Q: What surface does this minibinder cover? The target is an arginase family protein from Anaerotignum.

Target: MKSDVTIMDFTGIYEKERFYRGVHVHWIDCRDIQGTNCYCDEEGEQALRRKIAPYSAEAIHFIDSGNYHYMTKLWTEKLREPFVLAVADHHPDMQPPLFQELLSCGCWVNGVLDGNPYVQKVVLLGADKELVAAVPEPYRSRMVAYEESQIAEGDRWESCFPKDLPVYLSIDKDILSPSQVHTNWQQGTLTFSQLQNVILELFHRCRVLGADICGECADALFHAADDKVILQDDSVNGRLLHILMALGKERKA

Starting binder: MKIEELLKELFEDEKNVKKFEKAFKKAAKKKGDEEKLMEEIEKKLEETNGNKSEQFFTLQRVLQKYQ

Predicted complex (target, then binder):
Amino acid sequence: MKSDVTIMDFTGIYEKERFYRGVHVHWIDCRDIQGTNCYCDEEGEQALRRKIAPYSAEAIHFIDSGNYHYMTKLWTEKLREPFVLAVADHHPDMQPPLFQELLSCGCWVNGVLDGNPYVQKVVLLGADKELVAAVPEPYRSRMVAYEESQIAEGDRWESCFPKDLPVYLSIDKDILSPSQVHTNWQQGTLTFSQLQNVILELFHRCRVLGADICGECADALFHAADDKVILQDDSVNGRLLHILMALGKERKA
Amino acid sequence: MKIEELLKELFEDEKNVKKFEKAFKKAAKKKGDEEKLMEEIEKKLEETNGNKSEQFFTLQRVLQKYQ
């Protein structure tokens, strides 16, 4: 994994944060692209692909709120070897699409399974048990899930990762309890230490090609009392960035 | 509340508003009762406690039942 860092600015929320200061970042302005909120059409996808074309998928990408989590599909399209997609998220993002022609934050994992020739397997970590149970075929048989209580109880999820395949890691901060961070989506119950342990164990077992982070609380831009929300998000982003950069350097081979 | 007003409130994007409005009309035809569909949507949206992002998925799930 390269030490490059991208900031994809869809909402303006990152301008209120500071975690990226002192790090060389590529700031990608996405605010002018229409039709990106939760759903993205073909025209929007092509515009976003053009925006990310200069940058490697084998890096660290901050992709704004969970409304834009579908960017992981566009980043992983740039990969050119067989890989496992690991998703640390309260939501499986494998709902049946309402619109088959649109990419959405609720179905993008299905889109990866349908369209990415290199993805071998999807592993969901920390998702809600009922939402996972609702994932339909044919996608259910192409994924493995360890729901949030299994992660919290220390189930041996890492054994489902083949040692010979690299991983792309996608993190939605809504996996964390509201006591740890705020997002604009329903949140899980994990502590930051539990998420950090997932990241550490994954890097220990597997070669990690790249990572992305979403789960900003863009709603905080519109509430005067929400400076604490932004500070919490900024702090968590800084801790995640530090961990990923440190672990990415250790994996020189 | 009219579906168009709800959709404009949830989405800032006219393309998405138009697509969801079409999906609503299709779902209403399949359910056979537009007013009852709207009542179902409103009840489910109340359960989200005003969270816009959760309202998006709630709307999607209700409409998907009738596709």
């Amino acid at each position: 994994m390269k030490s490059d860092v991208t900031i994809m600015d869809f909402t303006g929320i990152y301008e209120k944060e500071r975690f990226y200061r002192g790090v060389h970042v590529h700031w990608i302005d996405c605010r002018d692209i229409q039709g990106t909120n939760c759903y993205c059409d073909e025209e929007g996808e092509q515009a976003l692909r053009r925006k990310i074309a200069p940058y490697s998928a084998e890096a660290i990408h901050f992709i704004d709120s969970g409304n834009y989590h579908y960017m992981t599909k566009l980043w992983t399209e740039k990969l050119r070897e067989p890989f496992v997609l690991a998703v640390a998220d309260h939501h499986p993002d494998m709902q049946p699409p309402l619109f088959q022609e649109l990419l959405s934050c609720g179905c993008w994992v299905n889109g990866v399974l349908d369209g990415n020739p290199y993805v071998q397997k999807v592993v969901l970590l920390g998702a809600d048990k009922e939402l996972v149970a609702a994932v339909p075929e044919p996608y259910r048989s192409r994924m493995v899930a360890y729901e949030e209580s299994q992660i919290a109880e220390g189930d041996r999820w890492e054994s489902c990762f083949p040692k010979d395949l690299p991983v792309y890691l996608s993190i939605d901060k809504d996996i964390l309890s509201p006591s740890q961070v705020h997002t604009n989506w329903q949140q899980g119950t994990l502590t930051f230490s539990q998420l950090q342990n997932v990241i550490l164990e994954l890097f220990h077992r597997c070669r990690v090609l790249g990572a992305d982070i979403c789960g900003e609380c863009a709603d905080a831009l519109f509430h005067a009392a929400d400076d604490k929300v932004i500070l919490q998000d900024d702090s968590v982003n800084g801790r995640l960035l530090h961990i990923l950069m440190a672990l990415g350097k250790e994996r020189k081979a | 509340m009219k579906i168009e007003e709800l959709l404009k409130e949830l989405f800032e994007d006219e393309k998405n508003v138009k697509k969801f409005e079409k999906a609503f009309k299709k779902a209403a035809k399949k359910k056979g009762d537009e007013e009852k569909l709207m009542e179902e949507i409103e009840k489910k949206l109340e359960e989200t406690n005003g969270n816009k992002s959760e309202q998006f998925f709630t709307l999607q799930r209700v409409l998907q039942k009738y596709q």

A: Mostly loops, around the target's Tyr39, Leu98, Phe99 and Trp185, which the binder meets mainly with its second and fourth helices. The structures and the direction of every binding change are computed, with no measurement to confirm them. The best design so far serves as the template for each mutant.

Q: Binder Phe20, in helix 2, rests against the target's Tyr39, Leu98 and Phe99. Does F20L improve or worsen binding?

A: Neither; the prediction looks neutral, so the template stays. Leu20 reaches only Phe99, suggesting that a smaller hydrophobic side chain can suffice here.

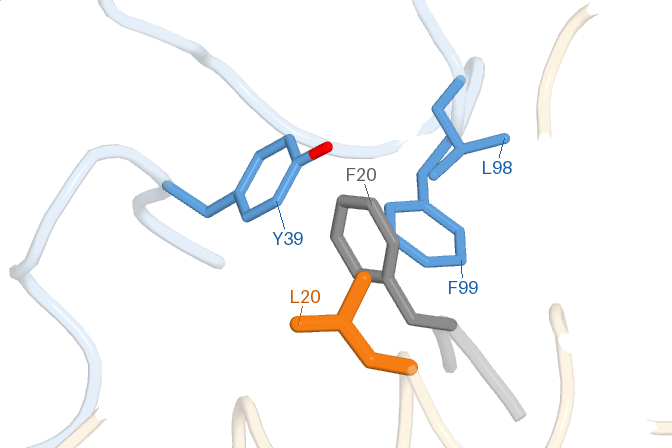
F20L beside target Tyr39, Leu98 and Phe99, with the old side chain gray, the new one orange and target residues blue. The close-ups each come from a single predicted structure, whose polar contacts are dashed; only those that persist from model to model count as bonds in the text.

Q: Do F20I, E54R and F56M together make it bind better? In helix 4, Glu54 hydrogen-bonds to the backbone of target Gln186, and Phe56 touches target Cys38, Tyr39 and Trp185.

A: No, predicted binding is worse, with no reliable pose. Two hydrophobic residues change shape and a charge reverses, so the cause can't be singled out.

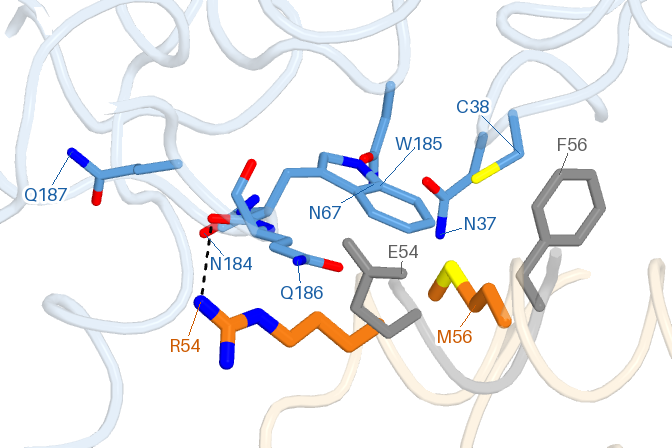
E54R and F56M near target Cys38, Trp185 and Gln186.

Q: Does F56Y, at that same ring, make a better or a worse binder?

A: Neither; it is predicted to stay comparable. Tyr56 keeps the target's Cys38 and Tyr39 but loses Trp185, a contact apparently dispensable at this position.

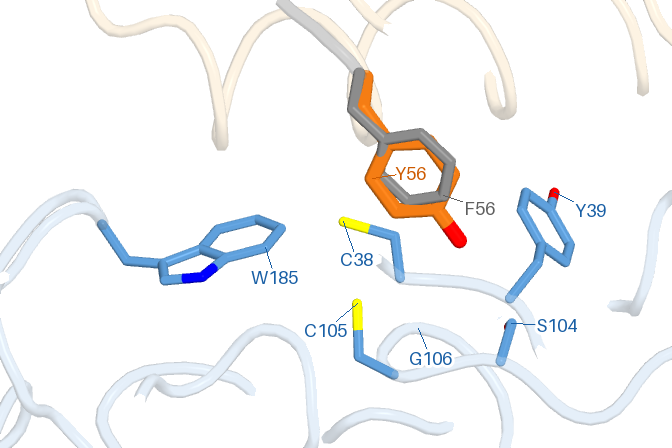
F56Y near target Cys38, Tyr39 and Trp185.

Q: Back at Phe20 and its hydrophobic patch, is binding diminished in the F20P mutant?

A: Yes, diminished in the prediction, and the pose is uncertain. Unlike leucine, proline lacks the backbone NH that a helix needs, so it probably distorts helix 2.

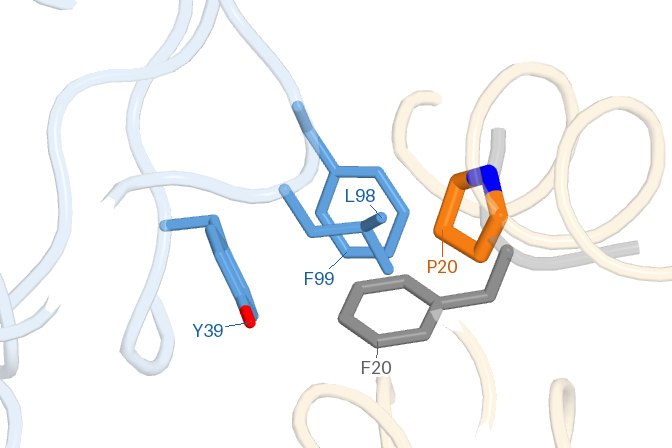
F20P beside target Tyr39, Leu98 and Phe99.

Q: Binder Glu12 sits in a loop with no steady target contact. True or false: E12Y and the template bind about equally?

A: False; the mutant is predicted to bind better and becomes the template. Tyr12 only grazes target Asn37 and Asp219, but binder Phe11 gains a backbone hydrogen bond to Asn37, and binder Lys15 meets target Gln34. Removing a negative charge near Asp219 may help, or the loop may settle differently.

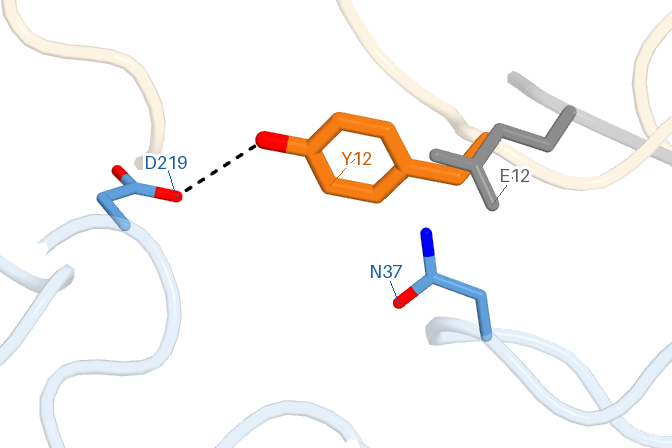
E12Y near target Asn37 and Asp219.

Q: Do D13N, K19E and F56L improve or worsen binding? Asp13 hydrogen-bonds to the target backbone at Gly35 and Thr36, Lys19 lies against target Phe99 and Leu102, and Phe56 still meets Cys38, Tyr39 and Trp185.

A: They are predicted to worsen it. No dependable pose emerges to show which edit is responsible.

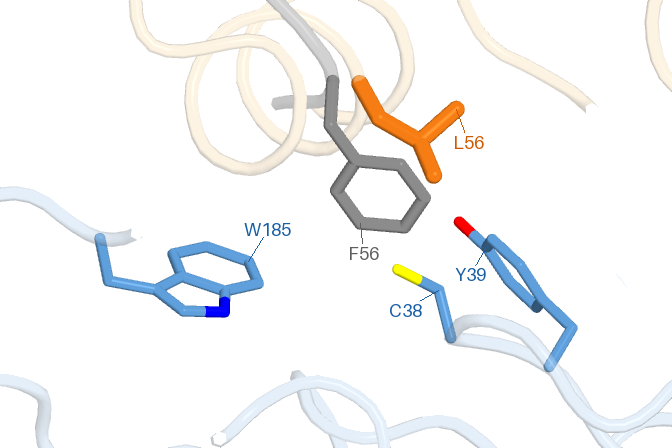
F56L near target Cys38, Tyr39 and Trp185.

Q: Binder Gln60, in helix 4, hydrogen-bonds to target Tyr39 and the Pro96 backbone, and touches Leu98. Does Q60M bind better?

A: No, it is expected to bind worse, and its placement is unclear. Methionine is similar in size but has no amide, so the lost hydrogen bonds are the likely cost.

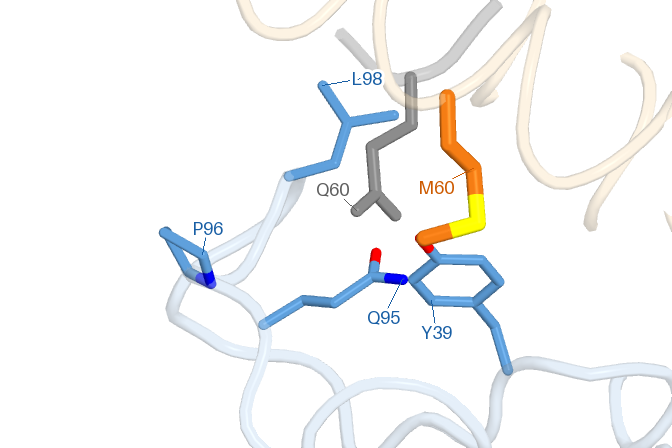
Q60M among target Tyr39, Gln95, Pro96 and Leu98.

Q: Do N16E, N51D and Q64E make a better or a worse binder? Asn16, in helix 2, hydrogen-bonds to the target backbone at Asn37 and Tyr39. Loop residue Asn51 brushes target Gln186. Gln64, in helix 4, bonds to the backbone of target Pro96 and Pro97 and touches Leu98.

A: A far worse binder by prediction, with no settled pose. Each edit swaps an amide for a carboxylate, which cannot donate hydrogen bonds and is costly to bury, though their separate effects are unknown.

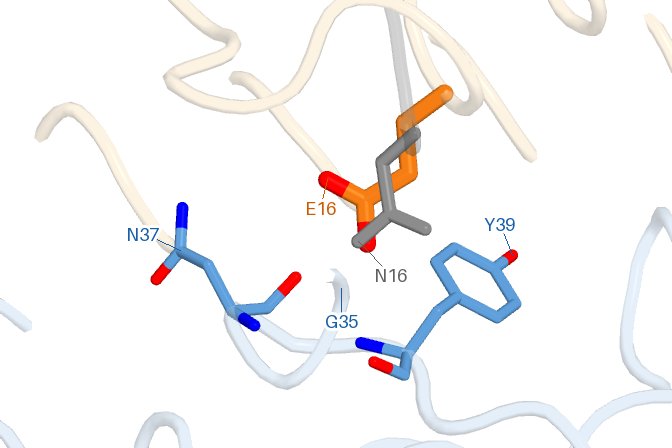
N16E near target Gly35, Asn37 and Tyr39.

Q: Binder Lys52, in helix 4, forms a salt bridge with target Asp219. Is binding diminished with K52E?

A: No, predicted binding is about the same, and the template stays. Glu52 puts a like charge close to Asp219, so the contacts don't explain this tolerance; perhaps water screens the pair.

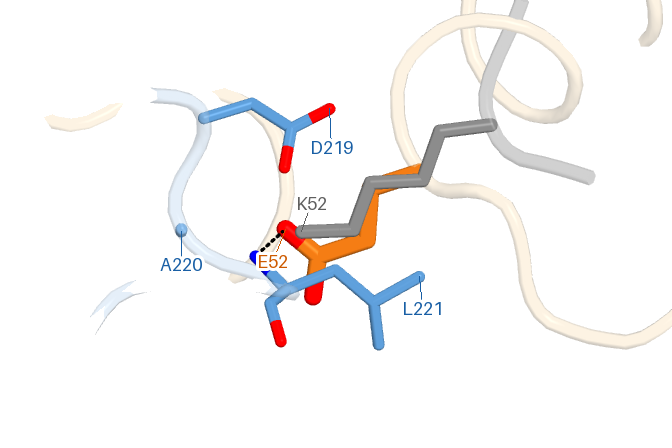
K52E near target Asp219, Ala220 and Leu221.

Q: Q64Y replaces the glutamine that bonds to the target's two prolines and touches Leu98. True or false: mutant and template bind about equally?

A: True, about equally in the prediction, so the edit isn't kept. Tyr64 lies against target Pro96 and Leu98, and that packing may offset the lost hydrogen bonds.

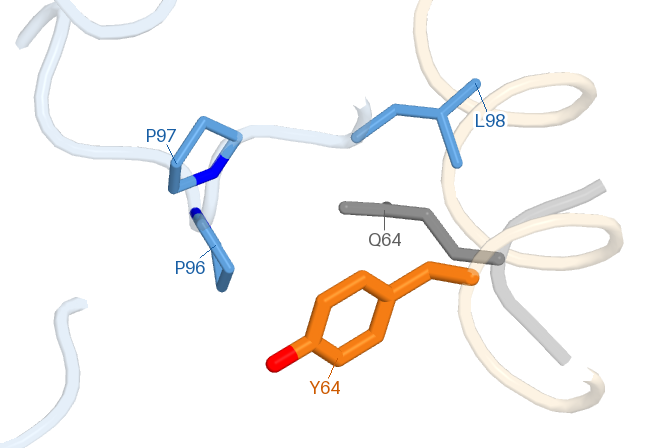
Q64Y beside target Pro96, Pro97 and Leu98.

Q: Do K19N, F56M and F57M improve or worsen binding? On the target, Lys19 touches Phe99 and Leu102; Phe56 touches Cys38, Tyr39 and Trp185; and its neighbor Phe57 touches Gln95, Gly106 and Trp185.

A: They improve predicted binding, and all three enter the template. Asn19 keeps Phe99, Met56 only skims the target, and Met57 contacts Tyr39, Gly106 and Trp185. Binder Ser53 and Glu54 gain hydrogen bonds to the target backbone at Asn184 and Gln186, while binder Phe11 trades its Asn37 bond for packing on Tyr39. Flexible methionines may let helix 4 seat better, but the credit belongs to the set.

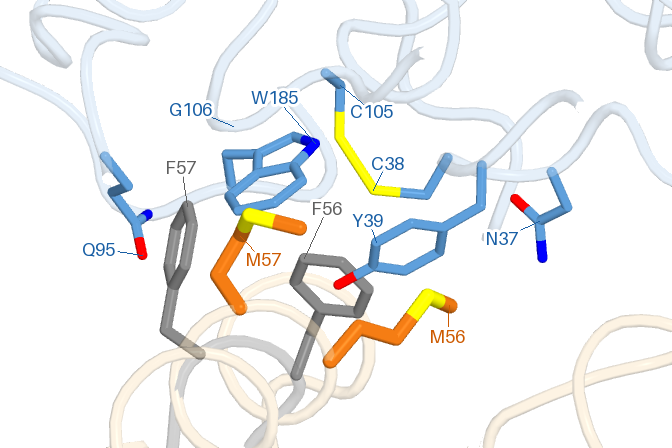
F57M and F56M near target Cys38, Tyr39, Gly106 and Trp185.

Q: Binder Gln60 still bonds to target Tyr39 and Pro96, and packs against Tyr39 and Leu98. Does Q60F bind better?

A: No, it is predicted to bind far worse. Phe60 touches target Tyr39, Gln95, Pro97 and Leu98 but makes no hydrogen bonds. As with methionine, hydrophobic contact seems unable to replace the amide.

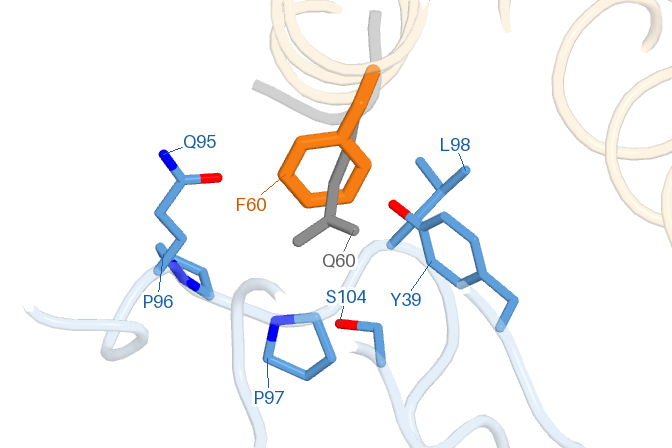
Q60F among target Tyr39, Gln95, Pro96, Pro97 and Leu98.

Q: Binder Leu63, in helix 4, rests on target Leu98. Does L63E make a better or a worse binder?

A: A much worse one, as modelled, with no trustworthy pose. A carboxylate against leucine would probably shed water without gaining a polar partner.

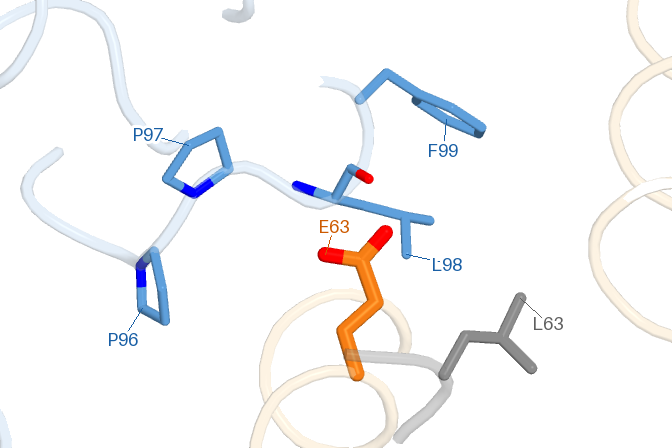
L63E overlaid on the template's pose, near target Pro96, Pro97, Leu98 and Phe99.

Q: Binder Ser53, early in helix 4, hydrogen-bonds to target Asn67 and to Asn184's side chain and backbone, and touches Trp185. Is binding diminished with S53F?

A: Yes, greatly diminished in the prediction. Phe53 keeps only the Trp185 contact, and binder Gln60 stops packing against target Tyr39. The ring lacks a hydroxyl and may also push the helix out of place.

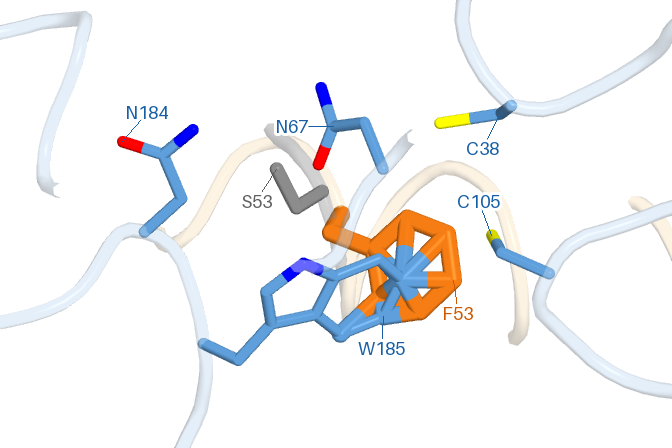
S53F near target Asn67, Asn184 and Trp185.

Q: Asn51 now bonds to the backbone of target Asn184, while binder Leu63 and loop residue Gln67 touch target Leu98. True or false: the N51L, L63S, Q67Y mutant binds about as well as the template?

A: False; it is predicted to bind far worse, and its pose is unresolved. Losing Leu63 may matter, as L63E suggests, but the other edits could contribute.

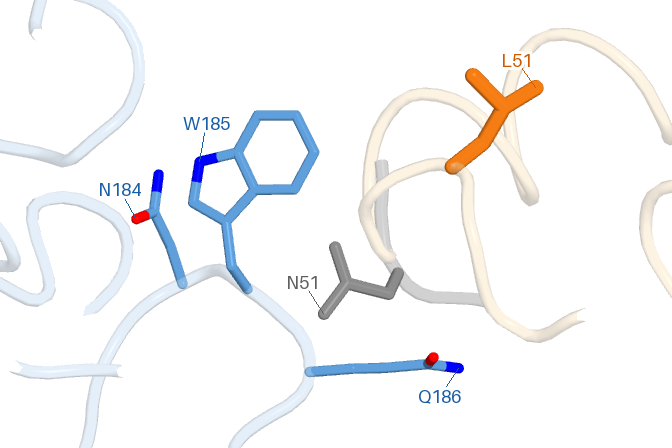
N51L overlaid on the template's pose, near target Asn184, Trp185 and Gln186.

Q: Returning to Ser53 and its bonds to the target's Asn67 and Asn184, does S53V improve or worsen binding?

A: It worsens predicted binding. Val53 retains only the contact with target Trp185. Even this modest side chain loses ground, which points to the hydroxyl, with phenylalanine's bulk probably an extra penalty.

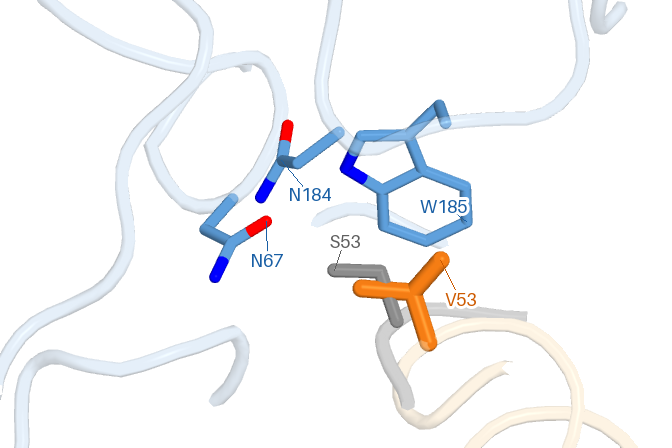
S53V near target Asn67, Asn184 and Trp185.

Q: In the current template, binder Asn16 only grazes target Asn37 and Tyr39. Does N16I bind better?

A: Yes, predicted binding goes up greatly, and this becomes the template. Ile16 packs against Tyr39, plausibly replacing an underused amide with useful hydrophobic surface. Binder Asn51, Glu54 and Met57 gain packing on target Trp185, His91 and Gln95, respectively. Binder Lys15 loses its salt bridge to target Glu43, Ala23 leaves Phe99, and Asn51 drops its Asn184 bond.

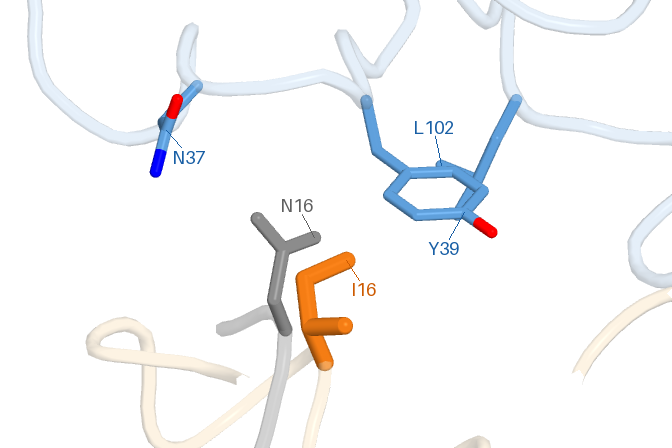
N16I near target Asn37, Tyr39 and Leu102.

Q: Do N19K, F20I and E54D make a better or a worse binder? Asn19 touches target Phe99, and Phe20 spans Tyr39, Leu98 and Phe99. Glu54 hydrogen-bonds to target His91 and the Gln186 backbone, and packs against both residues and Trp185.

A: A far worse binder in the prediction. Lys19 touches Leu102 instead, Ile20 misses Leu98, and Asp54 hardly reaches Gln186. Binder Met57 also loses target Tyr39, and regained contacts such as Lys15's salt bridge don't compensate. Aspartate may be too short for glutamate's bonds, but no mutant isolates that edit.

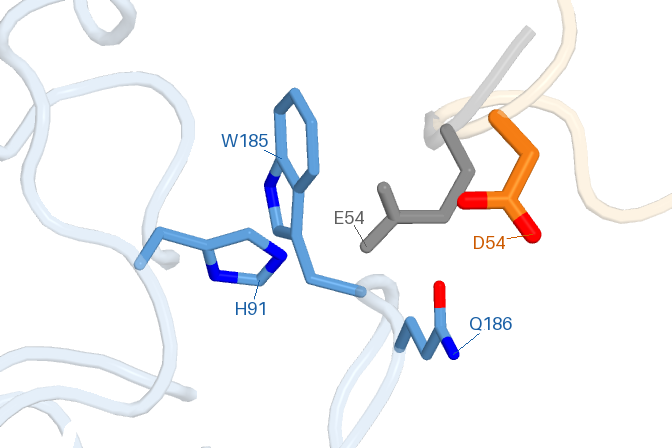
E54D near target His91, Trp185 and Gln186.

Q: Which design is best overall?

A: The one carrying E12Y, N16I, K19N, F56M and F57M. It is predicted to bind far better than the start, with a confidently modelled interface.

Final binder: MKIEELLKELFYDEKIVKNFEKAFKKAAKKKGDEEKLMEEIEKKLEETNGNKSEQMMTLQRVLQKYQ

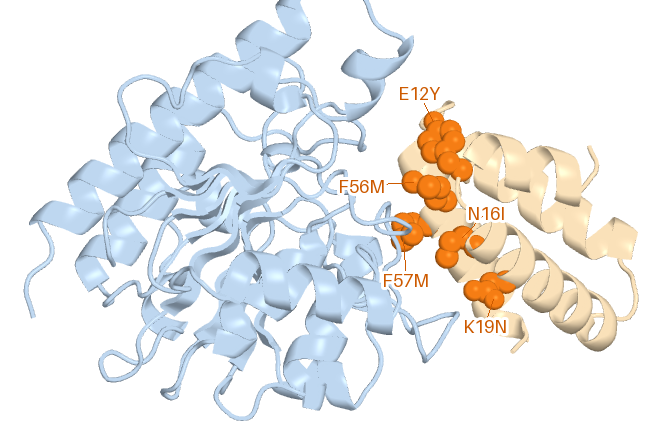
The final complex, with the target pale blue, the binder pale orange and side chains that differ from the start as orange spheres.

Q: What does this target want from a binder?

A: The predictions favor hydrophobic cover for the target's Tyr39, Leu98 and Phe99, supplied by binder Ile16, Phe20 and Leu63. They also favor specific polar partners: a small hydroxyl at binder position 53 for target Asn184, and an amide at 60 for target Tyr39 and the loop around Gln95. Binder Glu54 reaches target His91 and Gln186, and Met57 packs against Tyr39 and Trp185, though both changed only alongside other edits, as did Asn19 and Met56. Tyrosine is preferred to glutamate at 12, despite little direct contact.

Binder positions 52, 56 and 64 look tolerant of some change, and 20 accepts leucine. The predictions argue against proline at 20, negative charge at 63, and hydrophobic replacements for Ser53 or Gln60.